# Fitting a minibinder to a PqqD family chaperone

A tryptophan, with a broad ring for packing and an NH for hydrogen bonding, marks the binding site on this target, a PqqD family peptide modification chaperone from Vagococcus.

Target sequence: MEETNDFLNVVYQITPDLEHFVNEEGLVVIAKPQNHWIQRFFRKIYIKIPEAVYMTLDDYGSFIMKQVDGKKTVSQIGEALAAEYEEAGVHLYERLELYMTHLEVNEKWIQPIGRMK

The 84-residue minibinder meets it with three strands and nearby loops.

Starting binder: MTWEELEREVERLKERYVREHGVWLDHRVLSNGYVYLLDVLLADEDGNLAPHMHFMEYSLEEVLEKLKETAEEFIREVEEARRQ

Structure prediction before any mutation:
Amino acid sequence: MEETNDFLNVVYQITPDLEHFVNEEGLVVIAKPQNHWIQRFFRKIYIKIPEAVYMTLDDYGSFIMKQVDGKKTVSQIGEALAAEYEEAGVHLYERLELYMTHLEVNEKWIQPIGRMK
Amino acid sequence: MTWEELEREVERLKERYVREHGVWLDHRVLSNGYVYLLDVLLADEDGNLAPHMHFMEYSLEEVLEKLKETAEEFIREVEEARRQ
């Protein structure tokens, strides 16, 4: 087992009860009935909040979410990204860290369940 | 480009989009100095949302370009729908 820094060893799972599916284009779609940013946005502009709010991820986000399985470490997800996107390059893990941290902290779509050594 | 320049330009666009098209925009930009995550909300007067996506860019200039591209695409769709 390879020892790495703290982030690369984290294992994530998709937040329990998060409603999501893959659309016909192969993209992950998130149902977010309690998105505070969207709620504040509509409240600020005085427009009726839609009954359903969906967020469709792009290819990158969809790939990441599909890799989150409660088993793979961040390092393993990064390896999968490098294999899928040949231009991943120097900033692969910087991009991954920013994105996964955003998914965990701001969106709350994923959560850590442990660290591997 | 600086963060201040980006925010000033985006605020100018937000005001223009509302005034000229009845389209509201909000945004979030996060960065670690190497990569920028752009998140955009766009809605029309009827509360229809543009498709909501994360964009990963490598400069503030690219962030601004992507924000404008996304907003203008939505505006075209809104304007076309109004012609029916």
């Amino acid at each position: 087992m390879e020892e790495t820094n703290d982030f690369l060893n984290v294992v994530y799972q998709i937040t329990p009860d998060l409603e999501h599916f893959v659309n016909e284009e192969g993209l992950v779609v998130i149902a977010k009935p309690q998105n505070h940013w969207i709620q504040r946005f509509f409240r600020k502009i005085y427009i009726k909040i839609p009954e359903a709010v969906y967020m469709t991820l792009d290819d990158y986000g969809s790939f990441i979410m599909k890799q989150v399985d409660g088993k793979k470490t961040v390092s393993q997800i990064g390896e999968a990204l490098a294999a899928e996107y040949e231009e991943a390059g120097v900033h692969l893990y910087e991009r991954l860290e920013l994105y996964m941290t955003h998914l965990e902290v701001n969106e709350k779509w994923i959560q850590p369940i442990g660290r591997m050594k | 480009m600086t963060w201040e320049e980006l925010e000033r330009e985006v605020e100018r666009l937000k005001e223009r989009y509302v005034r000229e098209h009845g389209v509201w925009l909000d945004h979030r930009v996060l960065s670690n100095g190497y990569v920028y995550l752009l998140d955009v909300l766009l809605a029309d007067e009827d509360g229809n949302l543009a498709p909501h996506m994360h964009f990963m860019e490598y400069s503030l200039e690219e962030v601004l370009e992507k924000l404008k591209e996304t907003a203008e695409e939505f505006i075209r769709e809104v304007e076309e729908a109004r012609r029916q």

All structures and outcomes here come from a structural model, so they are plausible predictions that no experiment has checked. Each candidate mutates the template, meaning the best binder so far.

## 1. D26E and H52I

Binder Asp26 hydrogen-bonds to target Trp37 and touches Phe41, while binder His52 meets target Trp37 and Met55. The candidate ranks far lower. It cannot be placed reliably on the target, so contacts offer no explanation.

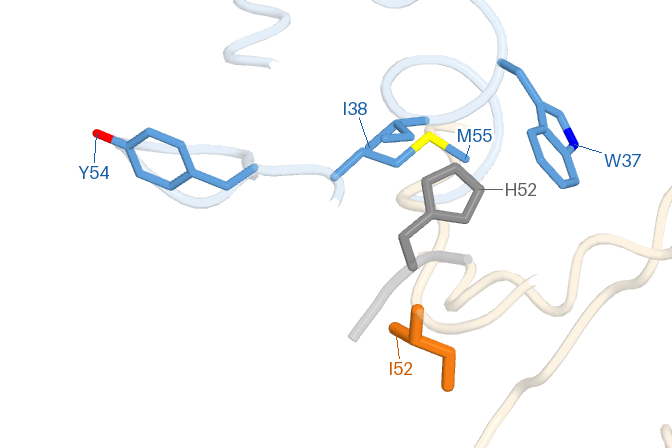
H52I laid onto the earlier pose, with the old side chain gray, the new one orange, and target Trp37, Ile38, Tyr54 and Met55 blue. These views use one predicted model apiece and draw its polar contacts as dashes; only those that persist from model to model count as bonds in the text.

## 2. R28E and P51S

On the binder's first strand, Arg28 rests on target Trp37 and forms a salt bridge with Glu107; third-strand Pro51 has no stable partner. The modelled interface improves, and both mutations are kept. Glu28 still meets the tryptophan and Ser51 stays free. The salt bridge appears dispensable, but the gain has no clear cause.

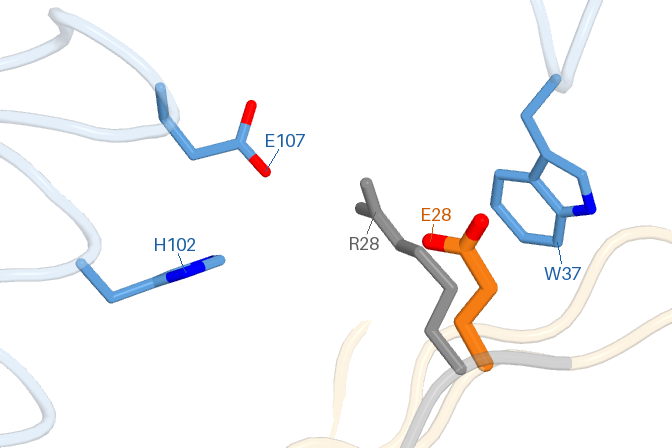
R28E beside target Trp37, His102 and Glu107.

## 3. H54F

The binder's third-strand His54 contacts target Met55, Leu57 and Tyr99, hydrogen-bonding to the last. This candidate is predicted to bind better and becomes the template. Phe54 keeps that packing and the backbone bonds to target Thr56 and Asp58, and adds His102. This largely hydrophobic patch probably suits a nonpolar ring.

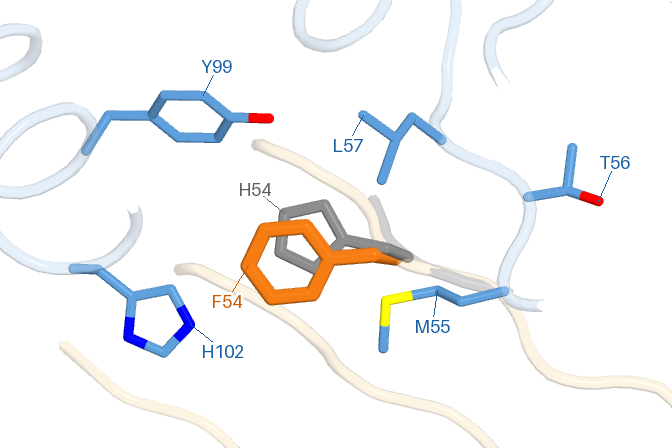
H54F among target Met55, Thr56, Leu57, Tyr99 and His102.

## 4. W24Y, L30E, V35F and D39Q

Binder Trp24 touches target Phe41, Lys44 and Ile45; Leu30 and Val35 share target Leu98; Asp39 lies against target Trp37, near Glu107. The candidate ranks higher, and all four mutations carry forward. Tyr24 and Glu30 pack less extensively, but Phe35 adds target Tyr99 and Gln39 adds target Met55. Removing the repulsion between two acids may help, though no mutation is tested alone.

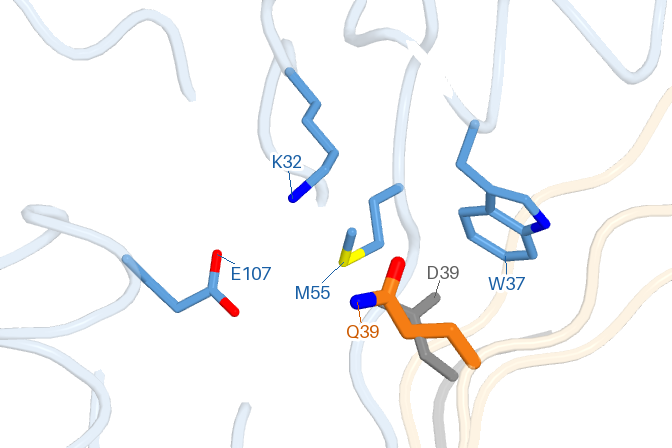
D39Q near target Lys32, Trp37, Met55 and Glu107.

## 5. H27V and Q39V

Binder His27 grazes target Trp37, while second-strand Gln39 contacts both that ring and target Met55. The modelled interface deteriorates sharply. Val27 has no lasting contact, and Val39 keeps only the tryptophan. Valine may be too short to replace glutamine, although either mutation could be responsible.

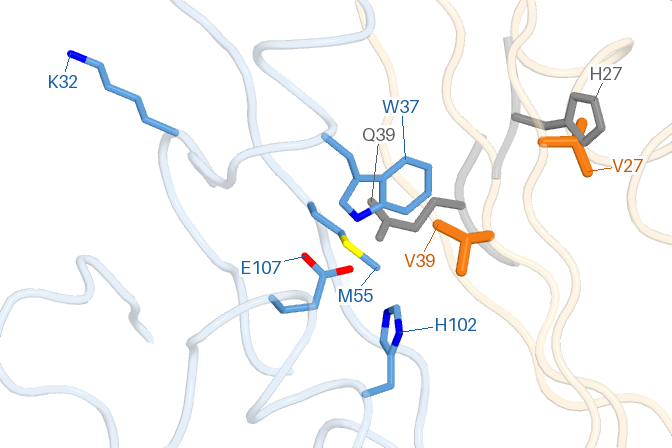
Q39V and H27V with target Lys32, Trp37, Met55, His102 and Glu107.

## 6. E28F and H52S

Binder Glu28 touches target Trp37, and His52 now sits among target Lys32, Ile38, Val53 and Met55. Predicted binding is much worse. Phe28 adds target His102 and Ser52 bonds to the backbone of target Tyr54. However, serine gives up most of histidine's packing and binder Asp26 loses its hydrogen bond, both plausible costs.

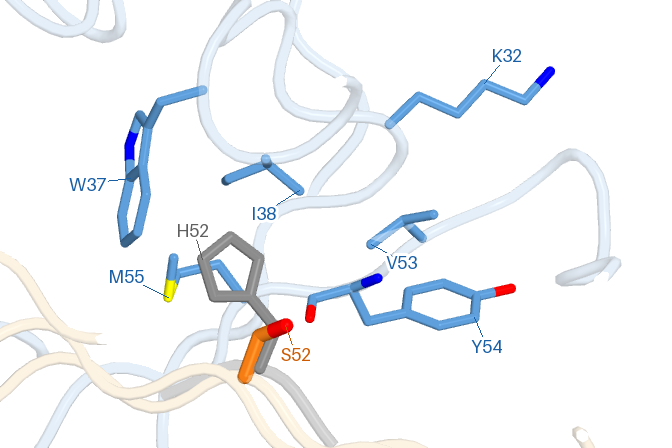
H52S among target Lys32, Trp37, Ile38, Val53, Tyr54 and Met55.

## 7. Y34E

In a binder loop, Tyr34 lies against target Glu94 and Leu98. The candidate ranks far lower. Glu34 loses that packing and brings a negative charge near target Glu94, so lost contact and repulsion probably combine.

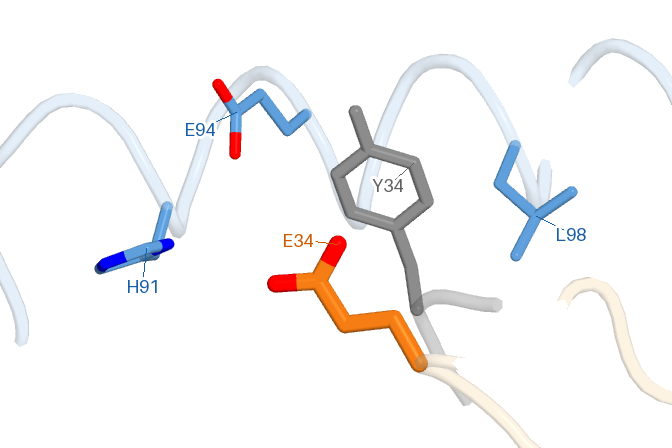
Y34E facing target His91, Glu94 and Leu98.

## 8. Y34W, F35H, L37T and H52F

Binder Tyr34, Phe35 and Leu37 line the target helix from Glu94 to His102, while His52 contacts the patch around target Val53. The modelled interface deteriorates greatly. In a shifted pose, Phe52 reaches target Tyr99 and Trp109, but Trp34, His35 and Thr37 meet the helix only sparsely, which may outweigh that gain.

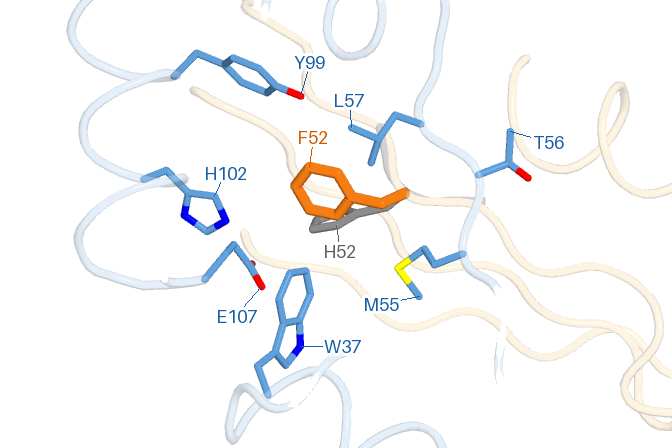
H52F, with the old binder laid onto the new pose, near target Trp37, Met55, Leu57 and Tyr99.

## 9. L42I

The binder's second-strand Leu42 only brushes target Phe41. The candidate is predicted to bind much worse. Ile42 makes the same light contact, while binder Tyr34 loses target Glu94 and binder His52 loses target Ile38. These small changes do not readily explain so large a drop.

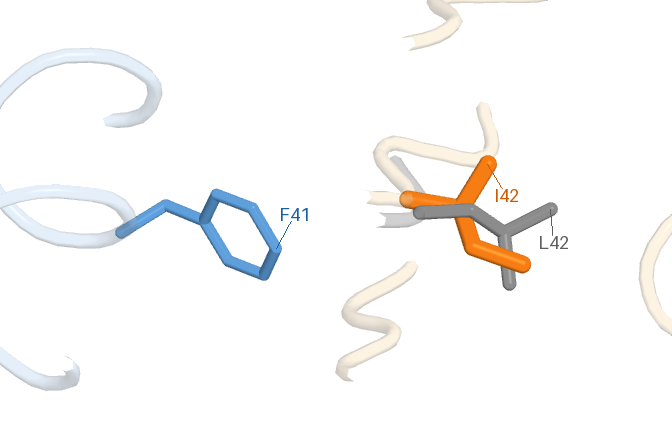
L42I beside target Phe41.

## 10. E30S, L41Y, D44W and F55H

Binder Leu41 nestles against target Trp37, Ile38 and Phe41, and Phe55 meets target Asp58. Glu30 and Asp44 skim target His102 and Ile47, respectively. The ranking hardly changes, so the template stays. The pose moves: Tyr41 contacts target Trp37 and Met55, His55 reaches target Tyr60 and Tyr99, and Ser30 and Trp44 sit free. Gains and losses may cancel.

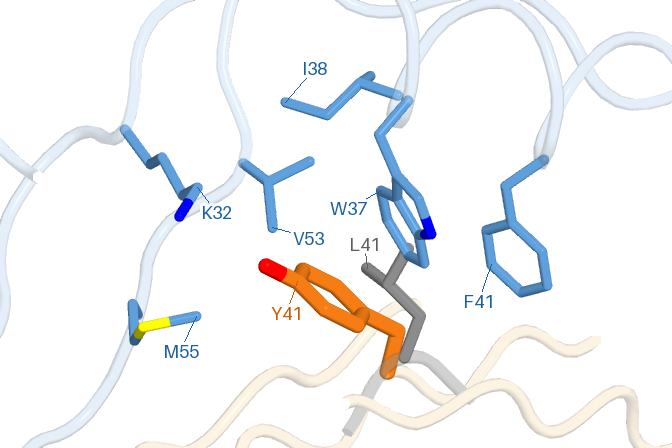
L41Y among target Lys32, Trp37, Ile38, Phe41, Val53 and Met55.

## 11. L25Y and D26Y

Binder Leu25 lightly touches target Phe41, and Asp26 hydrogen-bonds to target Trp37. This pair ranks far lower, and no reliable pose emerges. Both candidates that replace Asp26 end this way, suggesting that its short acidic side chain matters, though neither isolates it.

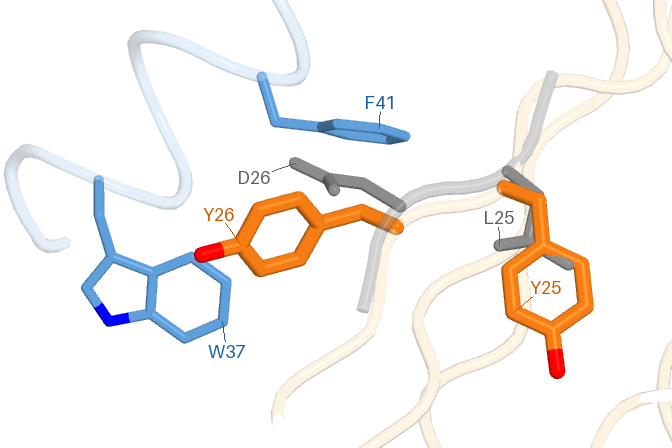
D26Y and L25Y beside target Trp37 and Phe41.

## 12. N32H, L41E, F54I and Y58E

Binder Asn32 grazes target Leu98 and Tyr58 touches target Arg95; Leu41 and Phe54 cover the patches around target Trp37 and Tyr99. Much worse binding is predicted. The binder shifts, with His32 on target Leu98, Glu58 detached and Ile54 lacking the earlier backbone bonds. That lost pairing and the charge of Glu41 against aromatic rings are likely penalties.

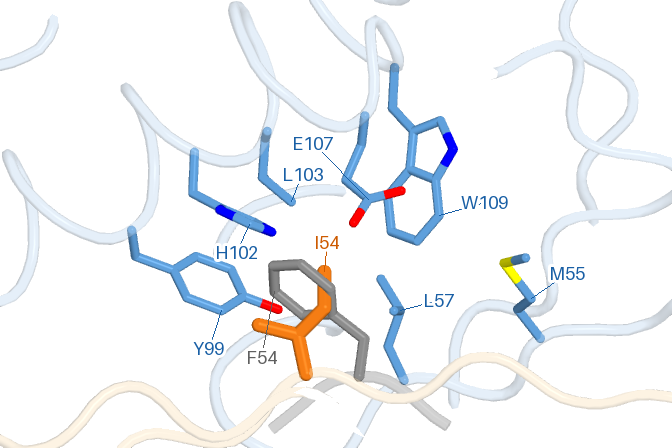
F54I near target Met55, Leu57, Tyr99, His102, Glu107 and Trp109.

## 13. E28K

Binder Glu28 leans on target Trp37. Predicted binding is about the same, and the template is retained. Lys28 meets the same ring, suggesting that the side chain's carbon stem matters more here than its charge.

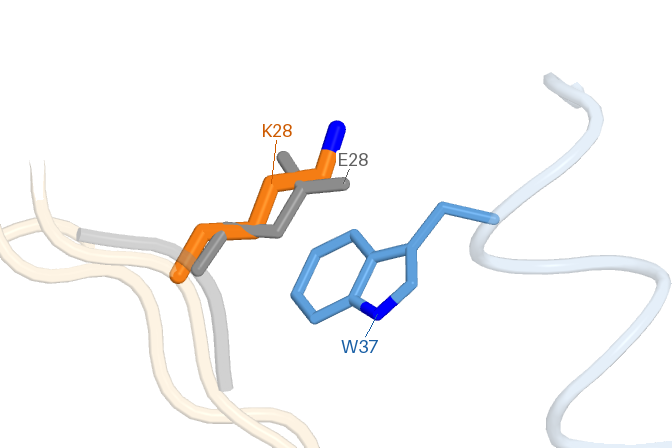
E28K against target Trp37.

## 14. M56P

In the loop after the binder's third strand, Met56 contacts target Tyr60 and Tyr99 and makes a backbone bond to Asp58. The modelled interface improves, giving a new template.

The pose shifts, and Pro56 sits against target Arg95, Leu98 and Tyr99, with a backbone bond to the arginine. Binder Ser51 and Met53 now pair with the target strand, while Phe55 settles among target Tyr60, Ile64, Leu92 and Leu96. Proline restricts the backbone and may steady this arrangement.

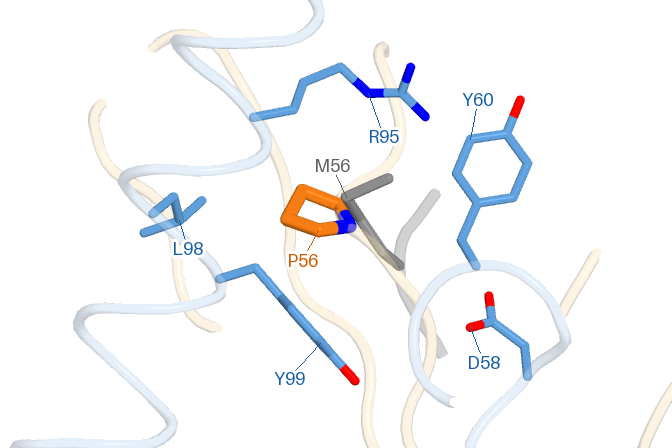
M56P with target Asp58, Tyr60, Arg95, Leu98 and Tyr99.

## 15. E28R, L41E, L42Q and S51E

Binder Glu28 and Leu41 contact target Trp37, Leu42 skims target Phe41, and Ser51 bonds to the backbone of target Tyr54. The candidate ranks far lower. Glu51 trades that bond for a salt bridge to target Lys32, while Arg28, Glu41 and Gln42 make little or no contact. Replacing hydrophobic Leu41 with a charge probably contributes.

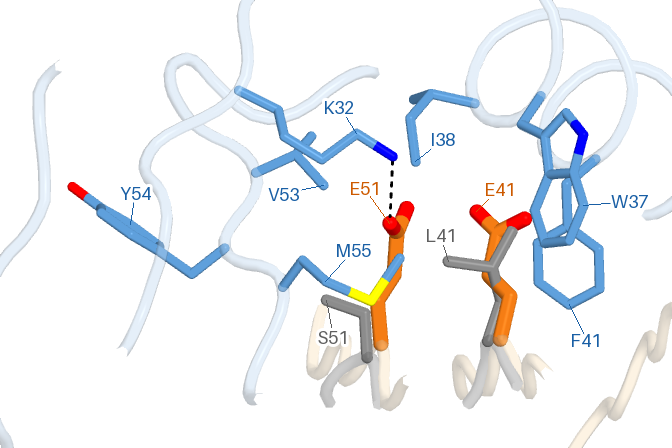
S51E and L41E near target Lys32, Trp37, Ile38, Phe41 and Tyr54.

## 16. E28P, F35Y, L37K and F54L

Binder Glu28 touches target Trp37, Phe35 and Leu37 line the target helix from His91 to His102, and Phe54 meets target Asp58. The modelled interface deteriorates severely. Tyr35 and Lys37 gain hydrogen bonds to target Glu94 and His102, but Lys37 loses target Tyr99 and Leu54 makes only glancing contacts. Pro28 keeps its packing yet may distort the first strand, where Asp26 loses its hydrogen bond.

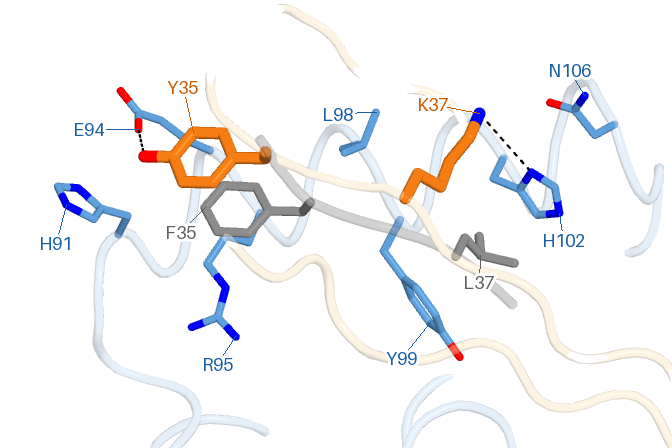
F35Y and L37K along target His91, Glu94, Arg95, Leu98, Tyr99 and His102.

## 17. A43M and S51W

Binder Ala43 touches target Phe41, and Ser51 pairs with target Thr56. The candidate is predicted to bind far worse. In an altered pose, Met43 reaches target Phe42 and Val53, while Trp51 loses serine's hydrogen bonds. The added bulk may disrupt the strand pairing.

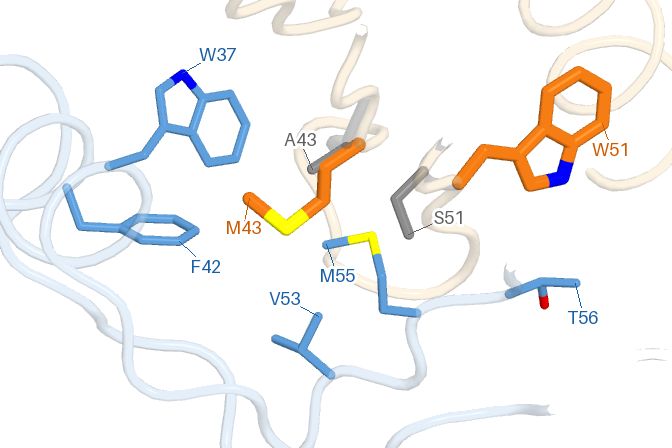
A43M and S51W, with the old binder laid onto the new pose, near target Trp37, Phe42, Val53, Met55 and Thr56.

## 18. E30Q and E45Q

Binder Glu30 hydrogen-bonds to target His102, and loop residue Glu45 brushes target Ile47. The ranking is essentially level, so the template stands. Gln30 keeps its packing without the bond, while Gln45 contacts target Ile47 and bonds to the backbone of target Ile45, perhaps an even trade.

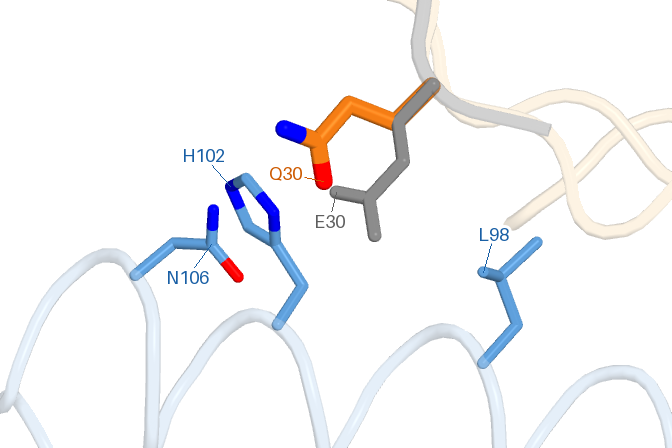
E30Q beside target Leu98, His102 and Asn106.

## What this target wants

Candidate 14 is the best overall and ranks far higher than the start. It carries W24Y, R28E, L30E, V35F, D39Q, P51S, H54F and M56P.

Final binder: MTWEELEREVERLKERYVREHGVYLDHEVESNGYFYLLQVLLADEDGNLASHMFFPEYSLEEVLEKLKETAEEFIREVEEARRQ

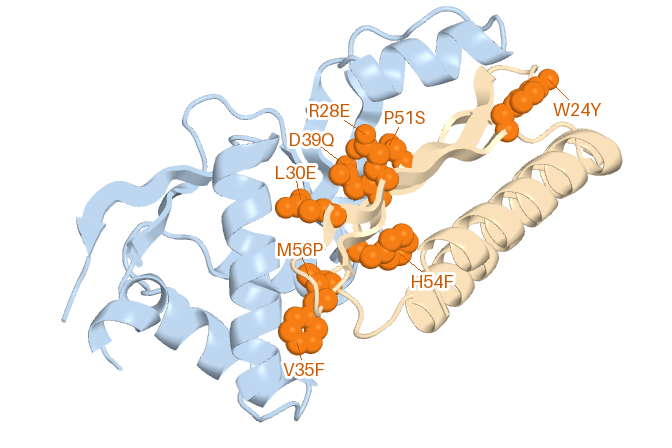
The final complex, with the target pale blue, the binder pale orange and side chains that differ from the start as orange spheres.

The predictions favor a binder strand paired with the target backbone at Thr56 and Asp58. Small, polar Ser51 and hydrophobic Met53 supply that pairing, followed by aromatic Phe55 and rigid Pro56 against the surface around target Tyr99.

Around target Trp37, the favored binder offers a hydrogen bond from Asp26, a neutral amide at 39 and a hydrophobic side chain at 41. Along the target helix from His91 to His102, it presents Phe35 and Leu37. These preferences come mostly from combined mutations and are less certain than the gains from H54F and M56P.

Binder position 28 accepts either glutamate or lysine, and 30 tolerates several polar residues. The predictions argue against acids at 34 or 41, replacing Asp26, adding bulk at 43 and 51 together, and even exchanging Leu42 for isoleucine.